# Reviewing a minibinder against a Rhodospirillales WGR domain

The binder covers a surface where the edge of a β-sheet runs beside a helix rich in arginine and lysine. The target is a WGR domain-containing protein from Rhodospirillales, possibly one domain of it, and the binder has 93 residues.

Target: MQSELRVRLEAVDASRNVHRGYLVQAGRDLFGSWTVQVRYGRIGSPHGAVLNVYAGSEERARRAVMSALRKRMSSPKRIGVPYVVVEAVLPPGDGADAWLPEGMARP

Starting binder: GRTVRQRFRIPYAELRRLLRRFASPEEAEEFEEEDDLELLLFSARTLLEVLREVARRRGVPPPPEEVETIELNIVIDEDGITVTLQVRPLAPQ

Predicted complex (target, then binder):
């Protein structure tokens, strides 16, 4: 997958041993079809999980990315530690803001 | 190599039911607000649990429980998803 969007989130609270990373990437394959990839894991660990979703259309990919980010940014109750954006690279052109939840800070 | 690769076809109704069954309380809050596409990006760990149960119901070997890495490749269709699972099991002690 060639990445046209990359957003990295981290939830860190050393006193509670929370070091969570969440990486969302989206891009087109050689045929123009969109794929969304999510990586989960402890920051600094080579272990973890990768989820690749072959969404097809840009609209479907954008909805998936938007929702994944919204849930991570707006749901601090899940682990008691908020996720913050530590990296955001967006596709060029108009509509770049359509990939991000309203109010998301860029690093 | 030591990578285990399996493929599963899961109808959406079965996928949703199993995701909710294996979701943590943390994940369950998200399922109440998400549409079908969002369920697929939720948790590779929970999806692995779903795939293990699907395997059991279909009489095939379930994916390894203890793994170093999990990779899931999901193709979205009208009726459900096709998941290709690739895992590296934990090395023997």
């Amino acid at each position: 997958m060639q990445s046209e969007l990359r957003v990295r989130l981290e939830a860190v609270d050393a006193s509670r041993n929370v070091h969570r990373g969440y990486l969302v990437q989206a891009g087109r394959d050689l045929f123009g079809s969109w794929t969304v990839q999510v990586r989960y894991g402890r920051i600094g660990s080579p272990h973890g999980a990768v989820l690749n979703v072959y969404a097809g259309s840009e609209e479907r990919a954008r909805r998936a990315v938007m929702s994944a980010l919204r849930k991570r940014m707006s749901s601090p109750k899940r682990i008691g530690v908020p996720y913050v954006v530590v990296e955001a690279v967006l596709p060029p052109g108009d509509g770049a803001d359509a990939w991000l939840p309203e109010g998301m800070a860029r690093p | 190599g030591r990578t285990v690769r399996q493929r599963f076809r899961i109808p959406y109704a079965e996928l949703r039911r199993l995701l909710r069954r294996f979701a943590s309380p943390e994940e369950a809050e998200e399922f109440e607000e998400e549409d079908d596409l969002e369920l697929l990006l939720f948790s590779a760990r929970t999806l692995l649990e779903v795939l293990r149960e699907v395997a059991r119901r279909r009489g095939v070997p379930p994916p390894p429980e203890e793994v170093e890495t999990i990779e899931l490749n999901i193709v979205i269709d009208e009726d459900g998803i096709t998941v290709t699972l690739q895992v590296r099991p934990l090395a023997p002690q």

Every structure and outcome here is computed, and none is an experimental measurement.

At the start, the binder's second strand pairs with the target's edge strand through backbone hydrogen bonds from I70, L72 and I74 to target G48, V50, N52 and Y54. Binder L37, E38 and L41 lie along the target's helix, while E26, E30 and E33 form salt bridges with target K71 or R78. Each candidate mutates the running best and is compared with it.

## Candidate 1: L41->V + N73->L

This pair is predicted to be neutral. Binder L41, in a loop, packs on target A64, whereas the shorter valine meets S67. On the pairing strand, leucine gives up N73's hydrogen bonds to target N52 and Y54 and only grazes N52. The pose shifts, bringing binder D36 into a salt bridge with target R63 and binder L40 against target V36 and V38, which may offset the losses. The starting design remains the running best.

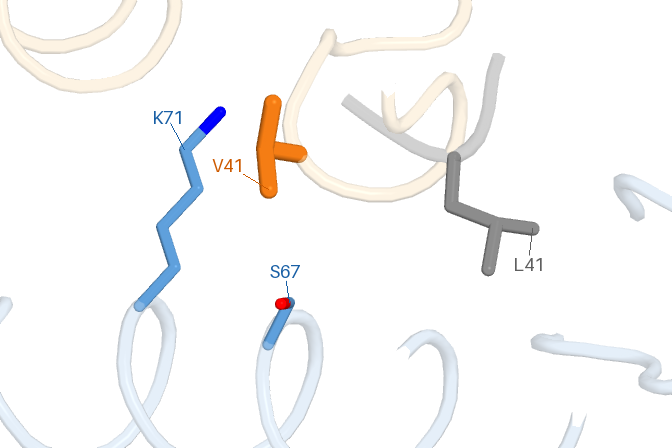
L41->V near target S67 and K71, with the old binder overlaid on the new pose, the old side chain gray, the new one orange and target residues blue. Dashes in these pictures mark polar contacts in a single prediction; a bond that most other predictions lack is treated as absent in the text.

## Candidate 2: A44->N

A44->N scores level with the running best and is not kept. Binder position 44, in the fourth helix, rests on target Y40 as either alanine or asparagine. The larger, polar side chain fits, but its amide finds no new partner.

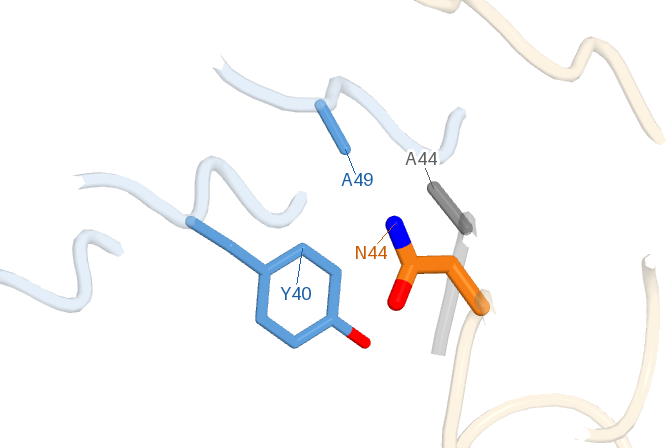
A44->N beside target Y40 and A49.

## Candidate 3: E26->K

E26->K leaves predicted binding essentially unchanged and is set aside. Binder E26, in the second helix, packs on target R78 and forms a salt bridge with it. Lysine loses both interactions and puts a positive charge near target K77. Tolerance of a charge reversal suggests that this salt bridge contributes little.

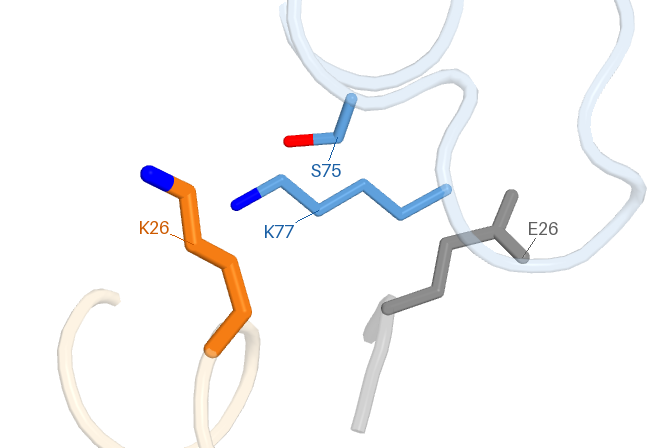
E26->K near target S75 and K77, with the old binder overlaid on the new pose.

## Candidate 4: N73->L

Alone, N73->L is predicted to impair binding, and it is dropped. Leucine still packs on target Y54 but cannot make asparagine's side-chain hydrogen bonds to N52 and Y54. Binder I74 also loses touch with target L51. The missing hydrogen bonds are the likely cost, one that the valine and shifted pose of candidate 1 may have masked.

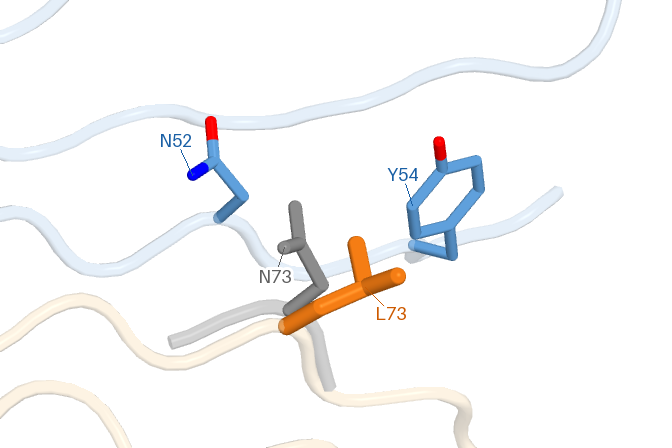
N73->L beside target N52 and Y54.

## Candidate 5: E30->L + E71->A

Together these mutations give neither a predicted gain nor a loss. At binder position 30, leucine keeps the packing on target K71 but loses the contact and salt bridge with R78. On the pairing strand, alanine removes E71's hydrogen bond to target N52 and just brushes target V50. Neither glutamate appears essential, and the running best stands.

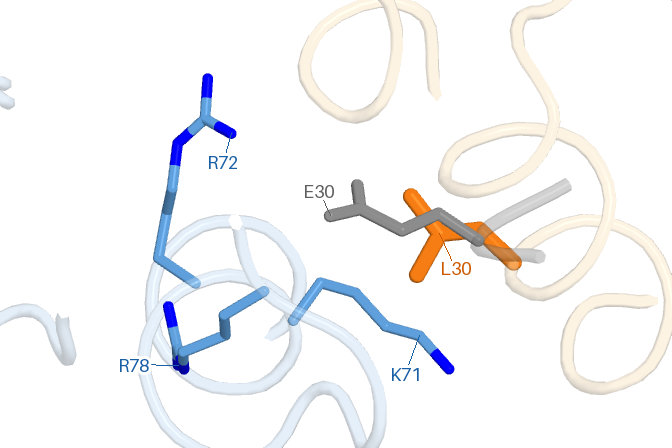
E30->L among target K71, R72 and R78.

## Candidate 6: E29->D

E29->D is predicted to be neutral and is not adopted. Binder E29, in the second helix, only skims target K77, and the shorter aspartate has no consistent partner. Binder I74 again leaves target L51, so that change alone is unlikely to explain candidate 4.

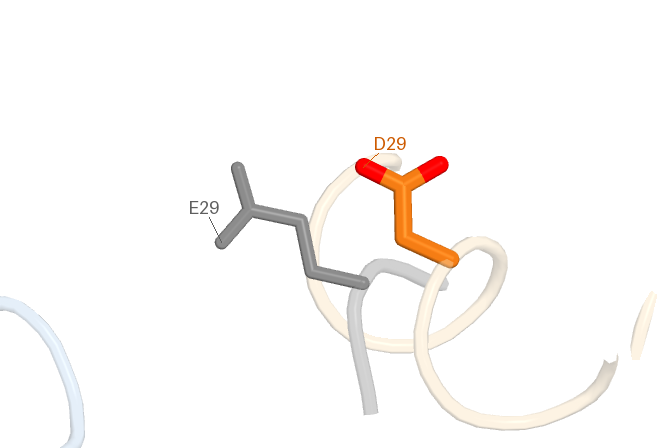
E29->D with the old binder overlaid on the new pose and no target residue near enough to draw.

## Candidate 7: E33->D

With E33->D, predicted binding stays about the same. Binder E33 reaches from a loop to pack and form a salt bridge with target K71. Aspartate keeps the charge but, one methylene shorter, makes no lasting contact, and binder I74 slips off target L51. This salt bridge also looks dispensable. The starting design is retained.

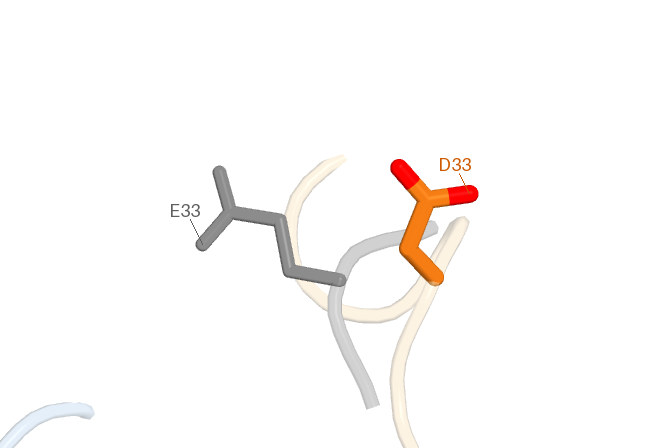
E33->D with the old binder overlaid on the new pose and no target residue in drawing range.

## Candidate 8: L41->F

L41->F is predicted to improve binding. Where the binder's leucine packs only on target A64, phenylalanine reaches V38, L51 and V53 on the sheet and A64, S67, A68 and K71 on the helix. The ring probably fills a largely nonpolar groove that leucine and valine leave partly empty. Binder E38 also gains a salt bridge with target R70, and binder L40 packs on target V53. This design becomes the running best.

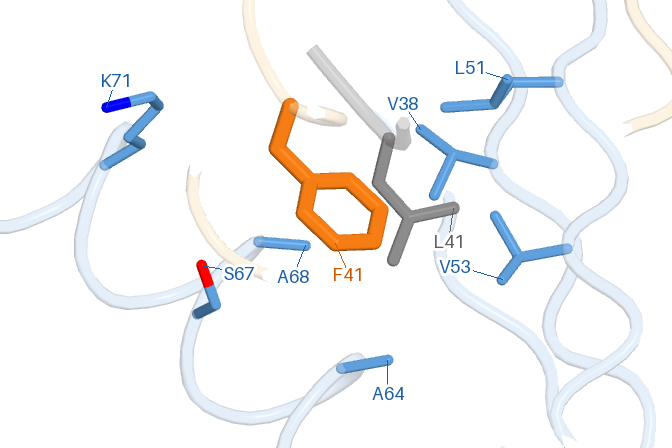
L41->F among target V38, L51, V53, A64, S67, A68 and K71.

## Candidate 9: E29->D + E71->L

This combination scores alongside the running best, which keeps its place. Binder position 29 has no stable target contact with either acid. Binder E71 now only grazes target V50 and N52, and leucine packs on target V50. The nonpolar pairing is chemically reasonable but brings no evident benefit.

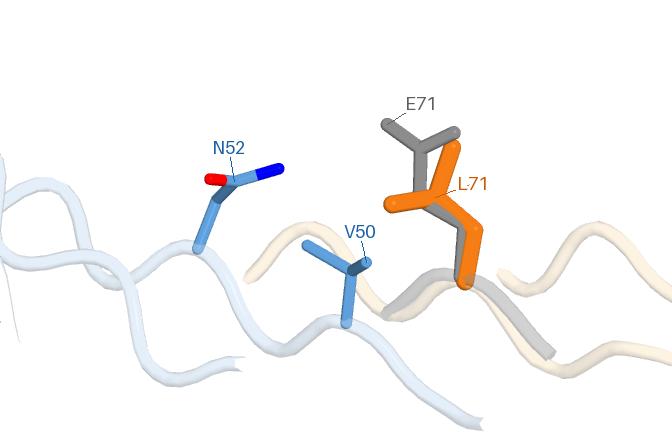
E71->L beside target V50 and N52.

## Candidate 10: F41->M + E68->Y

The pair is predicted to be neutral and is not carried forward. Methionine at binder position 41 keeps the ring's contacts with target V53 and the helix but loses V38 and L51. At position 68, where glutamate hardly meets the target, tyrosine packs on H47 and makes a backbone hydrogen bond with G48. Binder L47 and E71 gain packing on target L51 and V50, respectively. Methionine may be an adequate groove filler, or these gains may cover a loss.

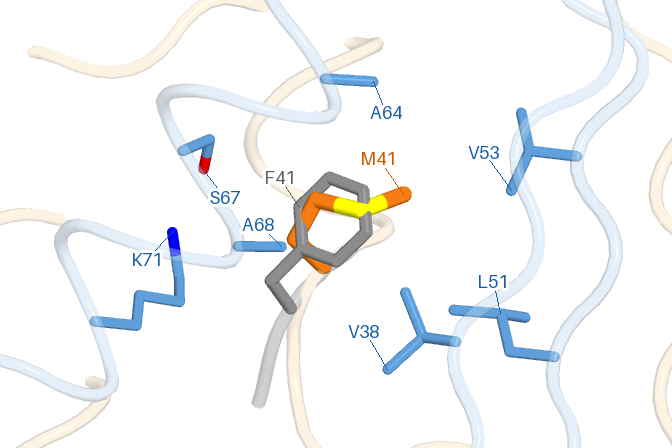
F41->M among target V38, L51, V53, A64, S67, A68 and K71.

## Candidate 11: T69->S

T69->S makes no clear difference to predicted binding, so the running best holds. Binder T69, on the pairing strand, lightly touches target H47 and G48, and serine brushes only G48. Neighboring binder E68 gains a hydrogen bond to H47, but threonine's methyl group seems to matter little.

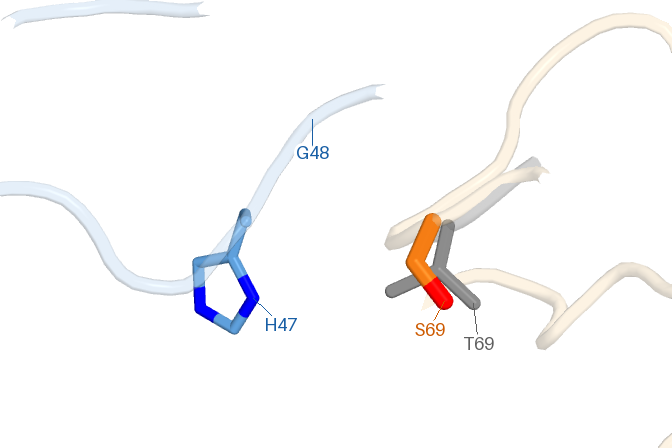
T69->S near target H47 and G48.

## Candidate 12: E29->I + E38->D

These mutations bring a predicted loss and are discarded. Binder position 29 stays clear of the target. At position 38, in the third helix, aspartate packs on and hydrogen bonds to target S67 but loses glutamate's salt bridge with R70. Binder D35, L37 and F41 lose contact with target R63, R60 and V38, respectively, although binder L40 gains packing on the sheet. The shorter acid may loosen the hold on the target's helix, but neither mutation is tested alone.

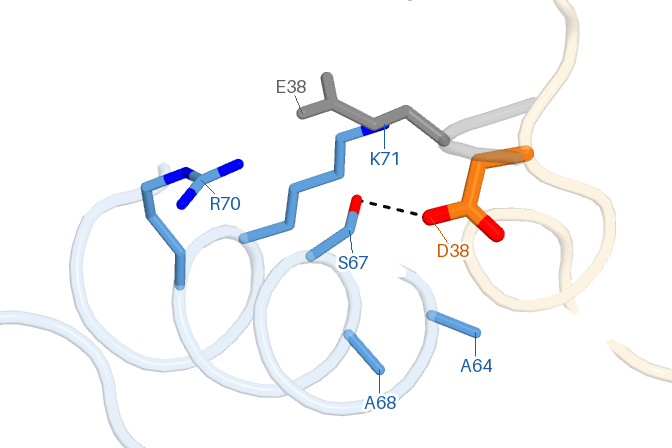
E38->D near target A64, S67, A68, R70 and K71.

## Candidate 13: A44->P + T69->S

This pair is predicted to boost binding. Proline at binder position 44 keeps alanine's packing on target Y40 and adds A49. Serine 69 again only brushes target G48, and binder F41 loses its contact with target K71. Since T69->S alone is neutral on the same background, proline is the likely contributor. Its compact nonpolar ring may suit this patch better than alanine or asparagine, and it may stiffen the backbone near the start of the fourth helix. Both mutations join F41 in the new running best.

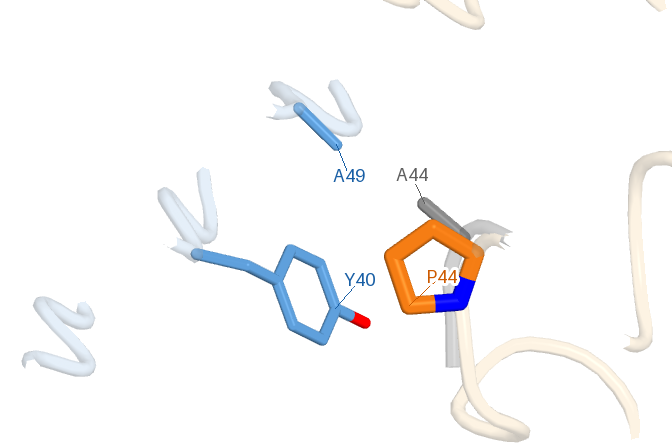
A44->P beside target Y40 and A49.

## Candidate 14: L37->I + P89->A

Predicted binding is about the same with these mutations, and neither is kept. In the binder's third helix, isoleucine preserves L37's packing on target R60 and R63 and adds A64. Position 89, on the third strand, is away from the interface. Binder E34 gains a salt bridge with target K71, while binder E30 loses a hydrogen bond to target S74 and binder E68 stops packing on target H47, an apparently even exchange.

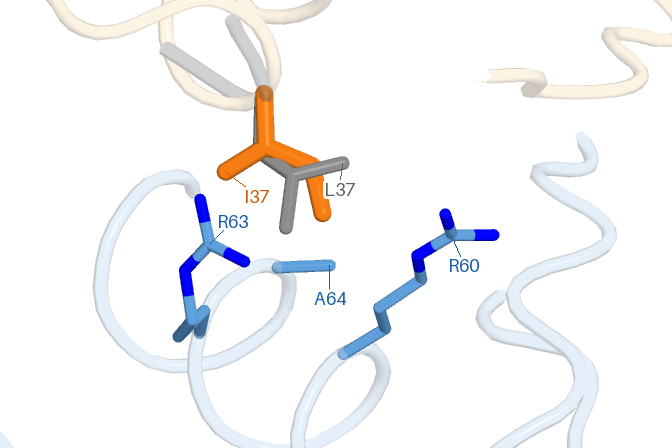
L37->I beside target R60, R63 and A64.

## Candidate 15: V50->I + P89->A

This candidate scores below the running best and is dropped. Neither binder position 50, in the fourth helix, nor position 89 makes a steady target contact before or after mutation. Binder I74 and V75 gain packing on target V53 and Y54, respectively, so the contacts do not explain the loss.

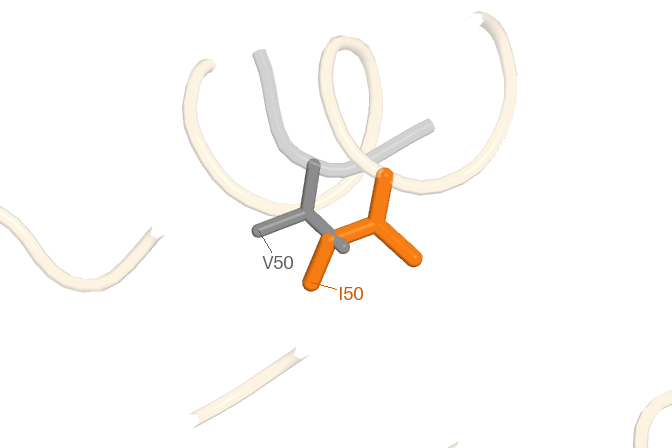
Binder V50->I, with no target residue close enough to show.

## Candidate 16: V50->I

By itself, binder V50->I is predicted to be deleterious and is not kept. Again neither side chain engages the target. This mutation may therefore account for the previous loss, especially as P89->A is tolerated in candidate 14. The added bulk might disturb the binder's own packing, though the interface contacts offer no explanation.

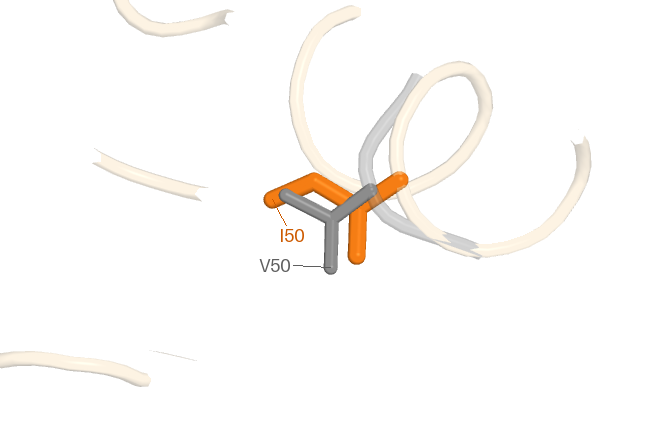
Binder V50->I alone, with no target residue within drawing distance.

## Candidate 17: I81->V

I81->V is predicted to diminish binding, leaving the running best in place. This position on the binder's third strand has no steady target contact, yet the pose shifts. Binder E29 loses its salt bridge with target K77, and binder L37 leaves target R60 and R63. In exchange, binder E38 pairs with R63 and binder L40 packs on target V38 and L51. The smaller side chain may alter how the binder supports its interface.

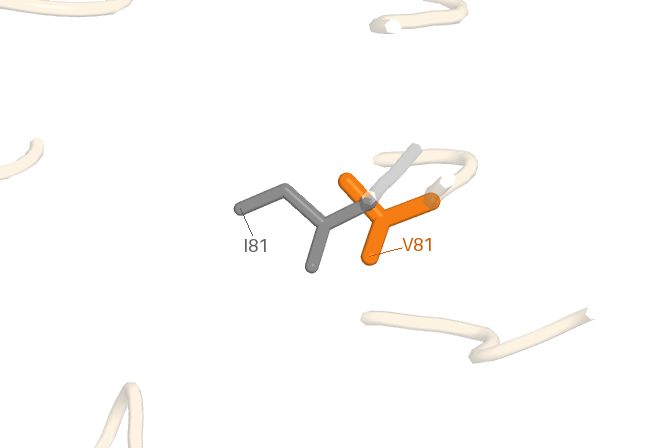
I81->V, with no target residue near enough to draw.

## Candidate 18: L37->I + L48->Y

The two mutations are predicted to be neutral and are not adopted. This time isoleucine at binder position 37 loses leucine's contacts with target R60 and R63, while position 48, in the fourth helix, stays off the target. Binder E26 and E38 gain salt bridges with target R78 and R63, respectively, as binder E29, E30 and D35 lose their links to target K77, S74 and R63. Polar partners along the helix appear to trade at little cost.

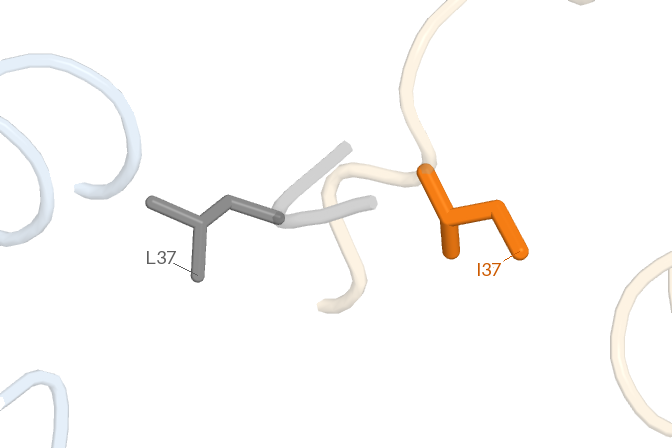
L37->I with the old binder overlaid on the new pose and no target residue close enough to show.

## The final design

The overall best is candidate 13, carrying L41->F + A44->P + T69->S. It scores far above the starting design, and its interface is predicted with confidence.

Final binder: GRTVRQRFRIPYAELRRLLRRFASPEEAEEFEEEDDLELLFFSPRTLLEVLREVARRRGVPPPPEEVESIELNIVIDEDGITVTLQVRPLAPQ

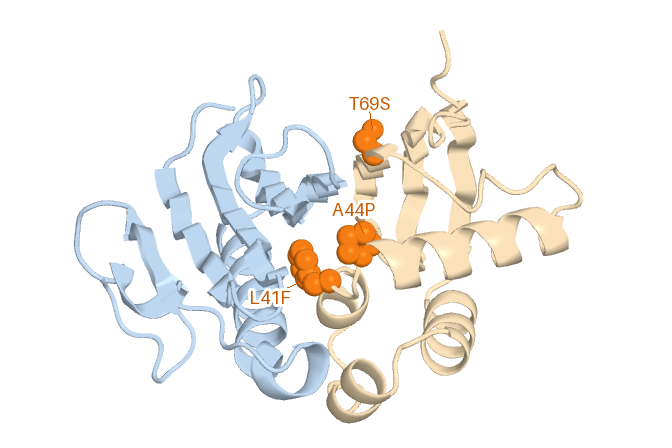
The final complex, with the target pale blue, the binder pale orange and side chains that differ from the start as orange spheres.

## What this target wants from a binder

The predictions favor a strand paired with target G48 through Y54, with nonpolar binder I70, L72, I74 and I76 covering target A49, L51 and V53. Position 73 favors asparagine, which hydrogen bonds to target N52 and Y54, while positions 69 and 71 are more permissive.

The clearest predicted gain from a single mutation comes from a large hydrophobic side chain at binder position 41, between the target's sheet and helix. Phenylalanine is the best-supported choice, with methionine a possible alternative. At binder position 44, the predictions favor proline against target Y40 and A49.

Acidic binder residues complement the basic helix, but the starting salt bridges from E26, E30 and E33 each appear expendable. Binder E38, which reaches target R70, is more prudent to keep, though the evidence comes from a double mutation.

The predictions argue against replacing binder N73 with leucine and against assuming that conservative changes outside the interface are harmless. Binder V50->I and I81->V each bring a predicted loss without any steady target contact, so valine at 50 and isoleucine at 81 are best retained.